The target is a type VII secretion system-associated protein from Streptomyces, or possibly one domain of it.

Target sequence: MGAGKRMIAIDPEYPLFSGVPLEGIVGDWQIDQDGGFGDFVRNRHYRPTPTAVGMPRAENTVERAVQLRLLGRITEDELLKELRSAQVLVPVEDDGSTPRLRERGPGERPFLLMYTGARHAPQGGEHCRWMNAAEVAGRMINLDIEIDEGSAACLDIAASKVAVSPFG

Starting minibinder sequence: MRRLGPGLYEVDLDKDPDIPVESAIAAYEEVMGVEIEDEEELERLALSFIRELDRKARKVRRELGLPPMVQIAVEDD

The predicted pose of the binder on its target:
């Protein structure tokens, strides 16, 4: 017979060796004496991690910051602090140094592409160069940037926000 | 299904359809707090329980818009 147990759904990024904090608990079911599941009780304080929403495991701090910003877990200023000091992959023209911009439709400005890691870049970054994000954004100050374009964790930001290094 | 430790399991039968019998039994006994001497009955009940847990977890993940994998813990009340 059942013994008043419950089954707790826990966010996949939380370690299971010690107590899980409240924001890591998705919710729970009560298990009755016959082994039946009660209704799922959502934990309203649950805050999904990037893994929980299907984002790939981050391999560096700027990739993690982009993920957390998309989830509203950090502010734009916190993201910019990480991004402005980061090396990112930028697609380049055949000269190996000129950023290759992503064209849009007629009459629309192109956008600057940045990748937080080779796994997000086309062909593993074969036609990309590592560049400082703030520096390259400054060269393209009037454009929008798409970070990790084509992925589930794609983020848009104005280059003018990334380029502001003396005050930020 | 994978047992991560006492009272801790990963269950997503679409991704990992294998249900190790010993792990299912451990989970079932931890939840139910009983010892069933009929090994065939115990195995059937344990496997049925894991399949039901998977179904329930999948429904929750779908309703919440979450990806397929969550971790499940057994706790008292």
């Amino acid at each position: 017979m059942g013994a008043g147990k419950r089954m707790i759904a826990i966010d996949p990024e939380y370690p299971l060796f010690s107590g899980v904090p409240l924001e890591g608990i998705v919710g729970d079911w009560q298990i009755d004496q016959d082994g039946g599941f009660g209704d799922f009780v959502r934990n309203r304080h649950y805050r999904p991690t990037p893994t929980a929403v299907g984002m790939p495991r981050a391999e560096n701090t700027v990739e993690r910051a982009v993920q957390l910003r998309l989830l509203g877990r950090i502010t734009e200023d916190e993201l910019l602090k990480e991004l402005r000091s980061a090396q990112v992959l930028v697609p380049v023209e055949d000269d190996g140094s000129t950023p290759r911009l992503r064209e849009r439709g007629p009459g629309e400005r192109p956008f600057l592409l940045m990748y937080t890691g080779a796994r997000h870049a086309p062909q593993g970054g074969e036609h990309c160069r590592w560049m400082n994000a703030a520096e390259v954004a400054g060269r393209m100050i009037n454009l929008d940037i798409e970070i990790d374009e084509g992925s589930a964790a794609c983020l848009d930001i104005a280059a003018s926000k990334v380029a502001v290094s003396p005050f930020g | 299904m994978r047992r991560l430790g006492p009272g801790l399991y990963e269950v997503d039968l679409d991704k990992d359809p294998d249900i190790p019998v010993e792990s299912a039994i451990a989970a079932y006994e931890e939840v139910m707090g009983v010892e069933i001497e009929d090994e065939e009955e115990l195995e059937r009940l344990a496997l049925s329980f894991i399949r039901e847990l998977d179904r329930k977890a999948r429904k929750v993940r779908r309703e919440l818009g979450l990806p397929p994998m969550v971790q499940i813990a057994v706790e008292d009340d």

All structures and binding outcomes here are computed predictions, and none has been tested experimentally.

The first trial, E30D + D77N, was superior to the starting binder by the score. The binder's terminal residue kept its backbone hydrogen bond to target G4, but as asparagine it also packed against G4 and hydrogen-bonded to target Q30. In helix 1, D30 only grazed target K5, as E30 had. The new amide contact probably helped, although neither substitution was tested alone. This design became the parent sequence.

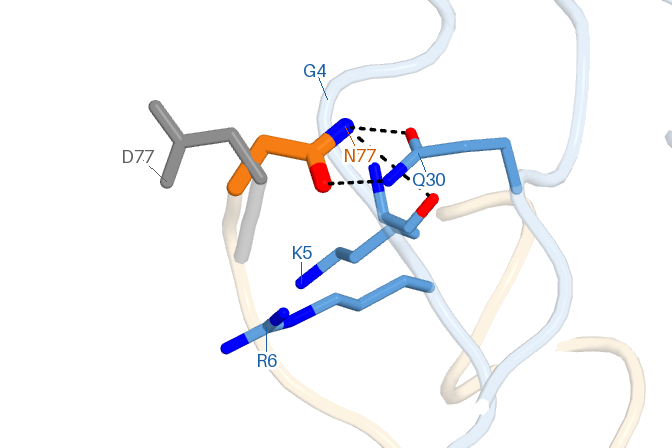
D77N near target G4, K5, R6 and Q30, with the old side chain gray, the new one orange and target residues blue. Only one of the repeated predictions is pictured each time, with dashes for its possible hydrogen bonds; the description keeps to bonds found in a majority of the models.

L8Q + E52R + V74I made binding less likely, by the model. Q8 in strand 2 still lay against target L16, and I74 in strand 3 against target M7. R52 in helix 2 kept its contact with target F37 and added a hydrogen bond to the G35 backbone. Binder V31 lost touch with target M7, but the contacts did not clearly explain the decline. The parent sequence was retained.

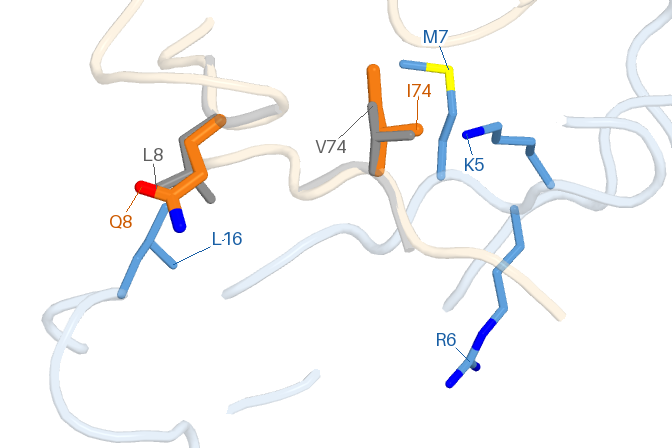
V74I and L8Q with target K5, R6, M7 and L16.

E52R + M69A + V74D was far inferior by the score and was discarded. The model could not place this binder reliably, so its contacts were unknown. Previously, E52 had rested on target F37, M69 had brushed P12, and V74 had packed against M7. A carboxylate beside that nonpolar methionine may have been costly.

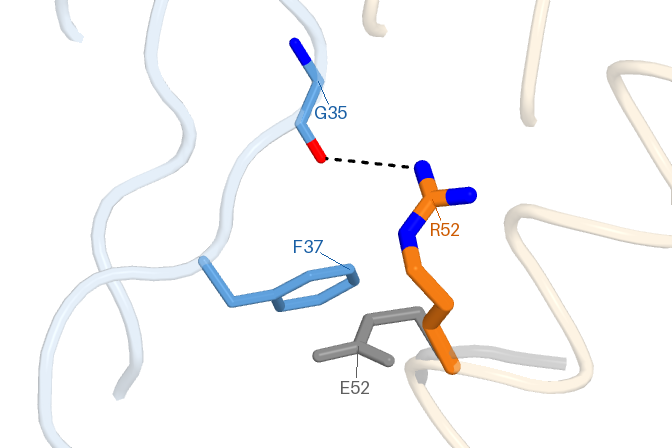
E52R with target G35 and F37.

With L8I + F49Y + L64M, the model judged binding much less likely and again found no dependable arrangement. In the parent sequence, which stayed in place, L8 touched target L16, while F49 and L64 in helix 2 met M7 and F37, and R42, respectively. Tyrosine's hydroxyl may have suited the hydrophobic patch poorly, but any of the substitutions could have contributed.

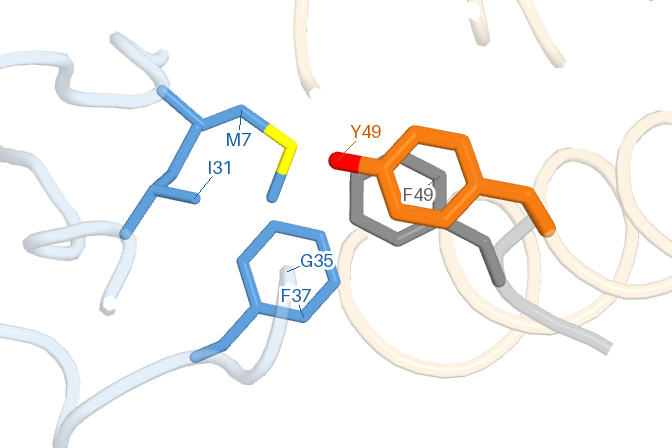
F49Y with target M7, I31, G35 and F37.

L8Q + L64Q + D76E was superior by the score and became the parent sequence. In strand 3, E76 preserved the salt bridge to target K5 and added packing against it, plausibly through its extra methylene. Q8 maintained the contact with target L16. Q64 lay more loosely against target R42 than leucine had, while neighboring binder G65 gained a backbone hydrogen bond to that arginine. Binder P67 also reached target P12.

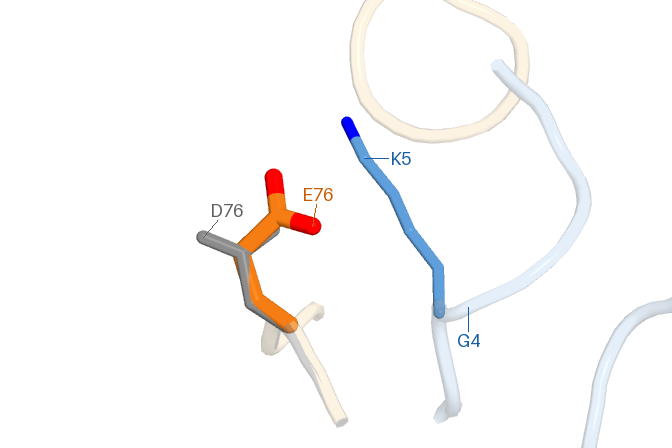
D76E with target G4 and K5.

Next, L66P + E76Q left the binder much less likely to bind, by the model, with no reliable placement. L66, in the loop before strand 3, had packed on target V26 and F40, and proline could have distorted that loop. Neutral glutamine could not reproduce the salt bridge from E76 to target K5. Neither substitution was kept.

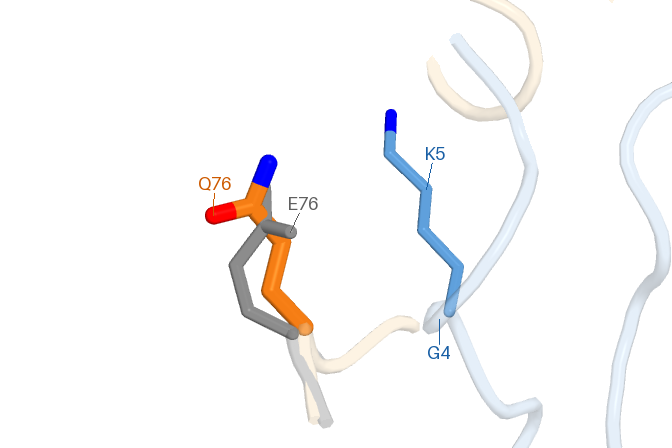
E76Q with target G4 and K5.

The score rated E10R + K56A + P67D far inferior, and the parent sequence stood. R10 in strand 2 gained only a glancing contact with target P12. Shortening K56 in helix 2 preserved contact with target W29 but gave up F37, and binder L53 and A57 came away from W29. In the loop, D67 formed a backbone hydrogen bond with target A52 but lacked proline's packing on P12 and V26. The new hydrogen bonds apparently could not offset the lost nonpolar contacts.

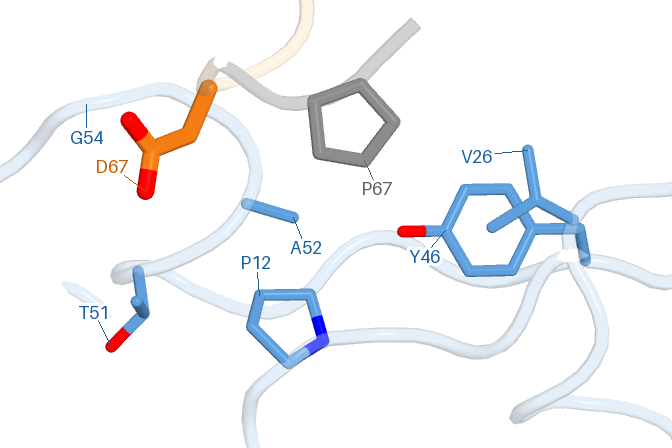
P67D with target P12, V26, Y46, T51, A52 and G54.

V31F + N77F was also rejected as far inferior by the score. In helix 1, F31 retained target M7 and gained a backbone hydrogen bond to K5, but lost I31. F77 spread across target G4, K5, R6 and Q30, yet its ring could not replace asparagine's side-chain hydrogen bonds. Binder M32, P67 and V70 each lost a contact too, suggesting that the added bulk disturbed the fit.

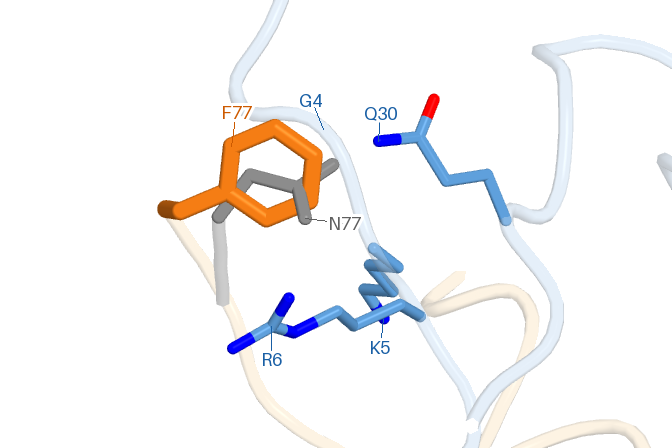
N77F with target G4, K5, R6 and Q30.

By the model, M69L + Q71L + A73G was less likely to bind and was set aside. These strand 3 substitutions preserved packing from position 69 onto target P12 and the backbone pairing of positions 71 and 73 with target I10 and I8. However, leucine could not make the hydrogen bonds from Q71 to the target's D11 and Y14 backbone, and it lost contact with L16. Glycine may also have made the strand more flexible.

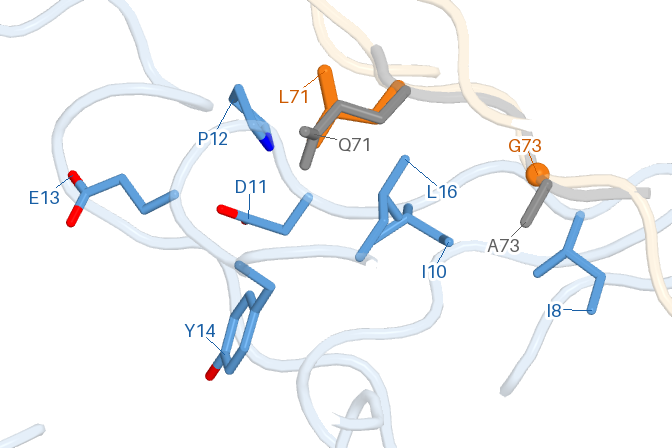
Q71L and A73G with target I8, I10, D11, P12, E13, Y14 and L16.

L53F + V70I + V74I proved superior by the score and supplied the next parent sequence. In helix 2, F53 met the same target residues as leucine, M7, W29 and F37, and its broader ring may have filled this aromatic patch better. I70 and I74 touched the target's strand more lightly than the valines had, while binder K56 and L66 lost contact with target W29 and V26, respectively. The contacts alone did not account for the gain.

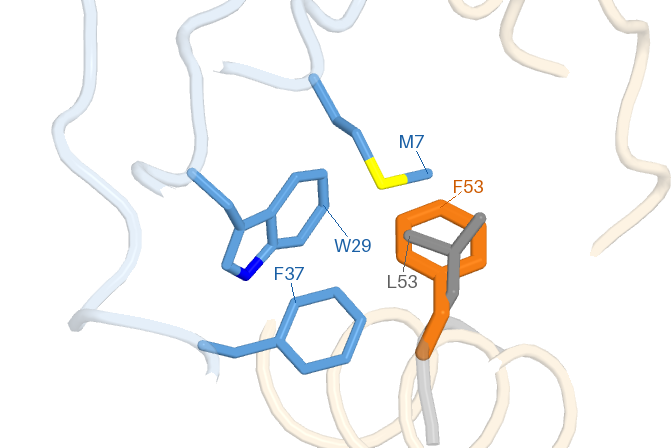
L53F with target M7, W29 and F37.

For P68S + I74E + N77Q, binding was much less likely by the model, so none was carried forward. S68 in the loop loosened the packing on target A52. E74 lost the light contact with target M7, echoing the earlier difficulty with an acid here. Q77 kept the backbone pairing with target G4 but lost the hydrogen bond to Q30, suggesting that the amide's reach mattered.

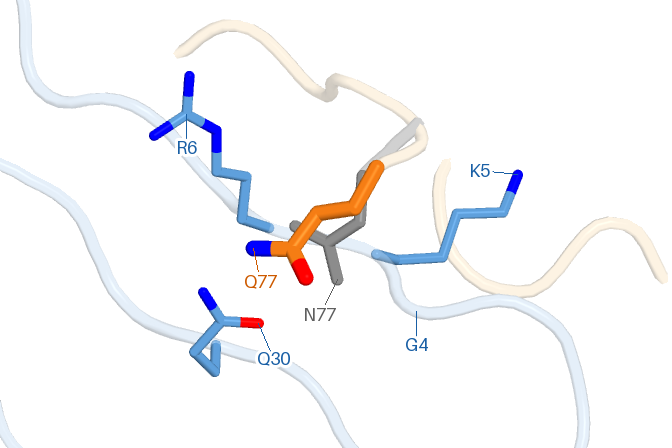
N77Q with target G4, K5, R6 and Q30.

D30H + K56W + P67W was far inferior to the parent sequence by the score and was dropped. H30 kept the backbone hydrogen bond to target K5. W56 reached target W29 and D39 as well as F37, while W67 traded P12 and V26 for V53 and G54. Meanwhile, binder F49 lost target M7 and G35, and A57 lost W29. The large rings may have displaced helix 2.

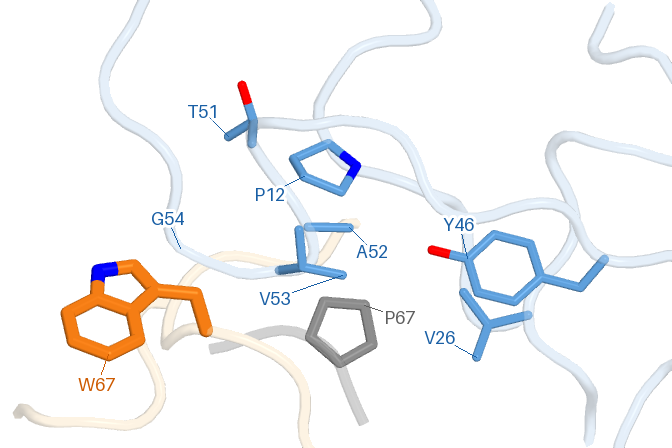
P67W with target P12, V26, Y46, T51, A52, V53 and G54.

The model found A57G + E76Q less likely to bind, leaving the parent sequence unchanged. Without alanine's methyl group, position 57 in helix 2 scarcely reached target W29. Q76 still packed on target K5 but formed no salt bridge. Either loss could have contributed, as could glycine's tendency to destabilize helices.

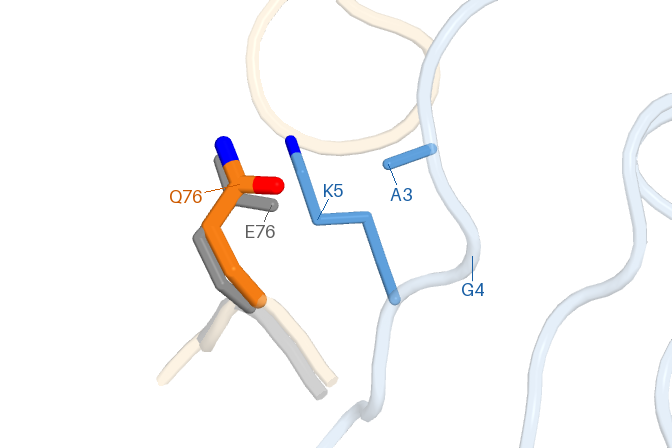
E76Q with target A3, G4 and K5.

Q8N + L66Y + M69K came out far inferior by the score and was not adopted. N8 shifted from target L16 to F17, and K69 remained marginal at P12. Y66 added target V26 to its F40 contact, but the adjacent binder prolines, P67 and P68, lost P12 and A52, respectively. Accommodating tyrosine may have unsettled the loop.

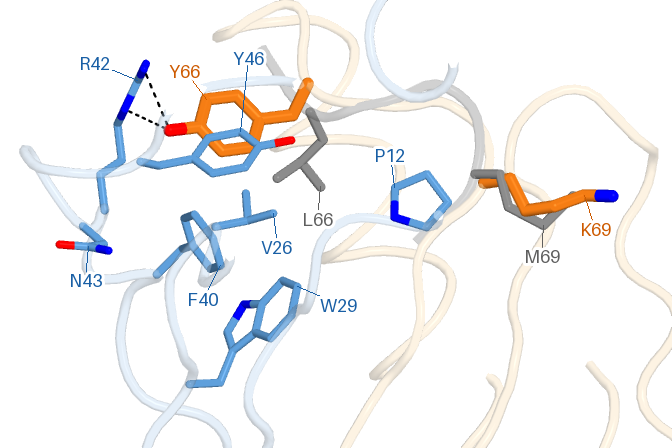
L66Y and M69K with target P12, V26, W29, F40, R42, N43 and Y46.

E52R + P67D was inferior by the score and was not kept. R52 again hydrogen-bonded to the target's G35 backbone, while binder F49 lost contact with that glycine. D67 left target P12 and V26 for P48 and V53, and binder M69 formed a backbone hydrogen bond with target A52. The loop seemed to have shifted to a less favorable position, though neither substitution was ever isolated.

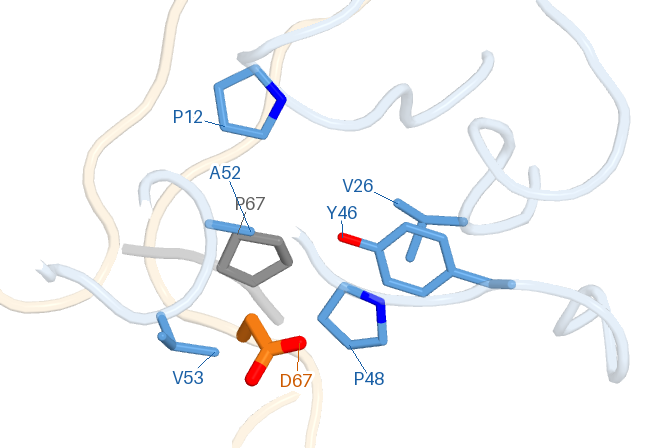
P67D with target P12, V26, Y46, P48, A52 and V53.

The best design combined L8Q + E30D + L53F + L64Q + V70I + V74I + D76E + D77N. By the model, it was far more likely to bind than the starting sequence, and its interface was predicted with confidence.

Final sequence: MRRLGPGQYEVDLDKDPDIPVESAIAAYEDVMGVEIEDEEELERLALSFIREFDRKARKVRREQGLPPMIQIAIEEN

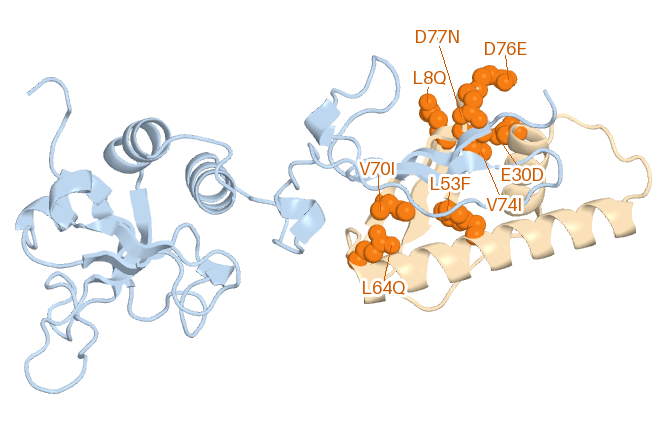
The final complex, with the target pale blue, the binder pale orange and side chains that differ from the start as orange spheres.

Although substitutions were always tested in groups, the predictions favored a clear pattern. Binder Q71, A73, E75 and N77 paired through their backbones with target I10, I8, R6 and G4. Polar side chains secured this strand: glutamine at 71 for the target's D11 and Y14 backbone, glutamates at 75 and 76 for R6 and K5, and asparagine at 77 for Q30. Hydrophobic binder residues V31, F49, F53, A57, V60 and I72 covered the target surface formed by M7, A9, W29, I31, F37 and F40, while L66, P67 and P68 fitted against F40, P12, V26 and A52.

The predictions disfavored designs with an acid at binder position 74, no charge at 76, arginine at 52, glycine at 57 or 73, replacements for the loop prolines, or large aromatic rings at 31, 56, 66 or 77. Extra contacts tended to be favored only when the strand's polar bonds and the main hydrophobic packing survived.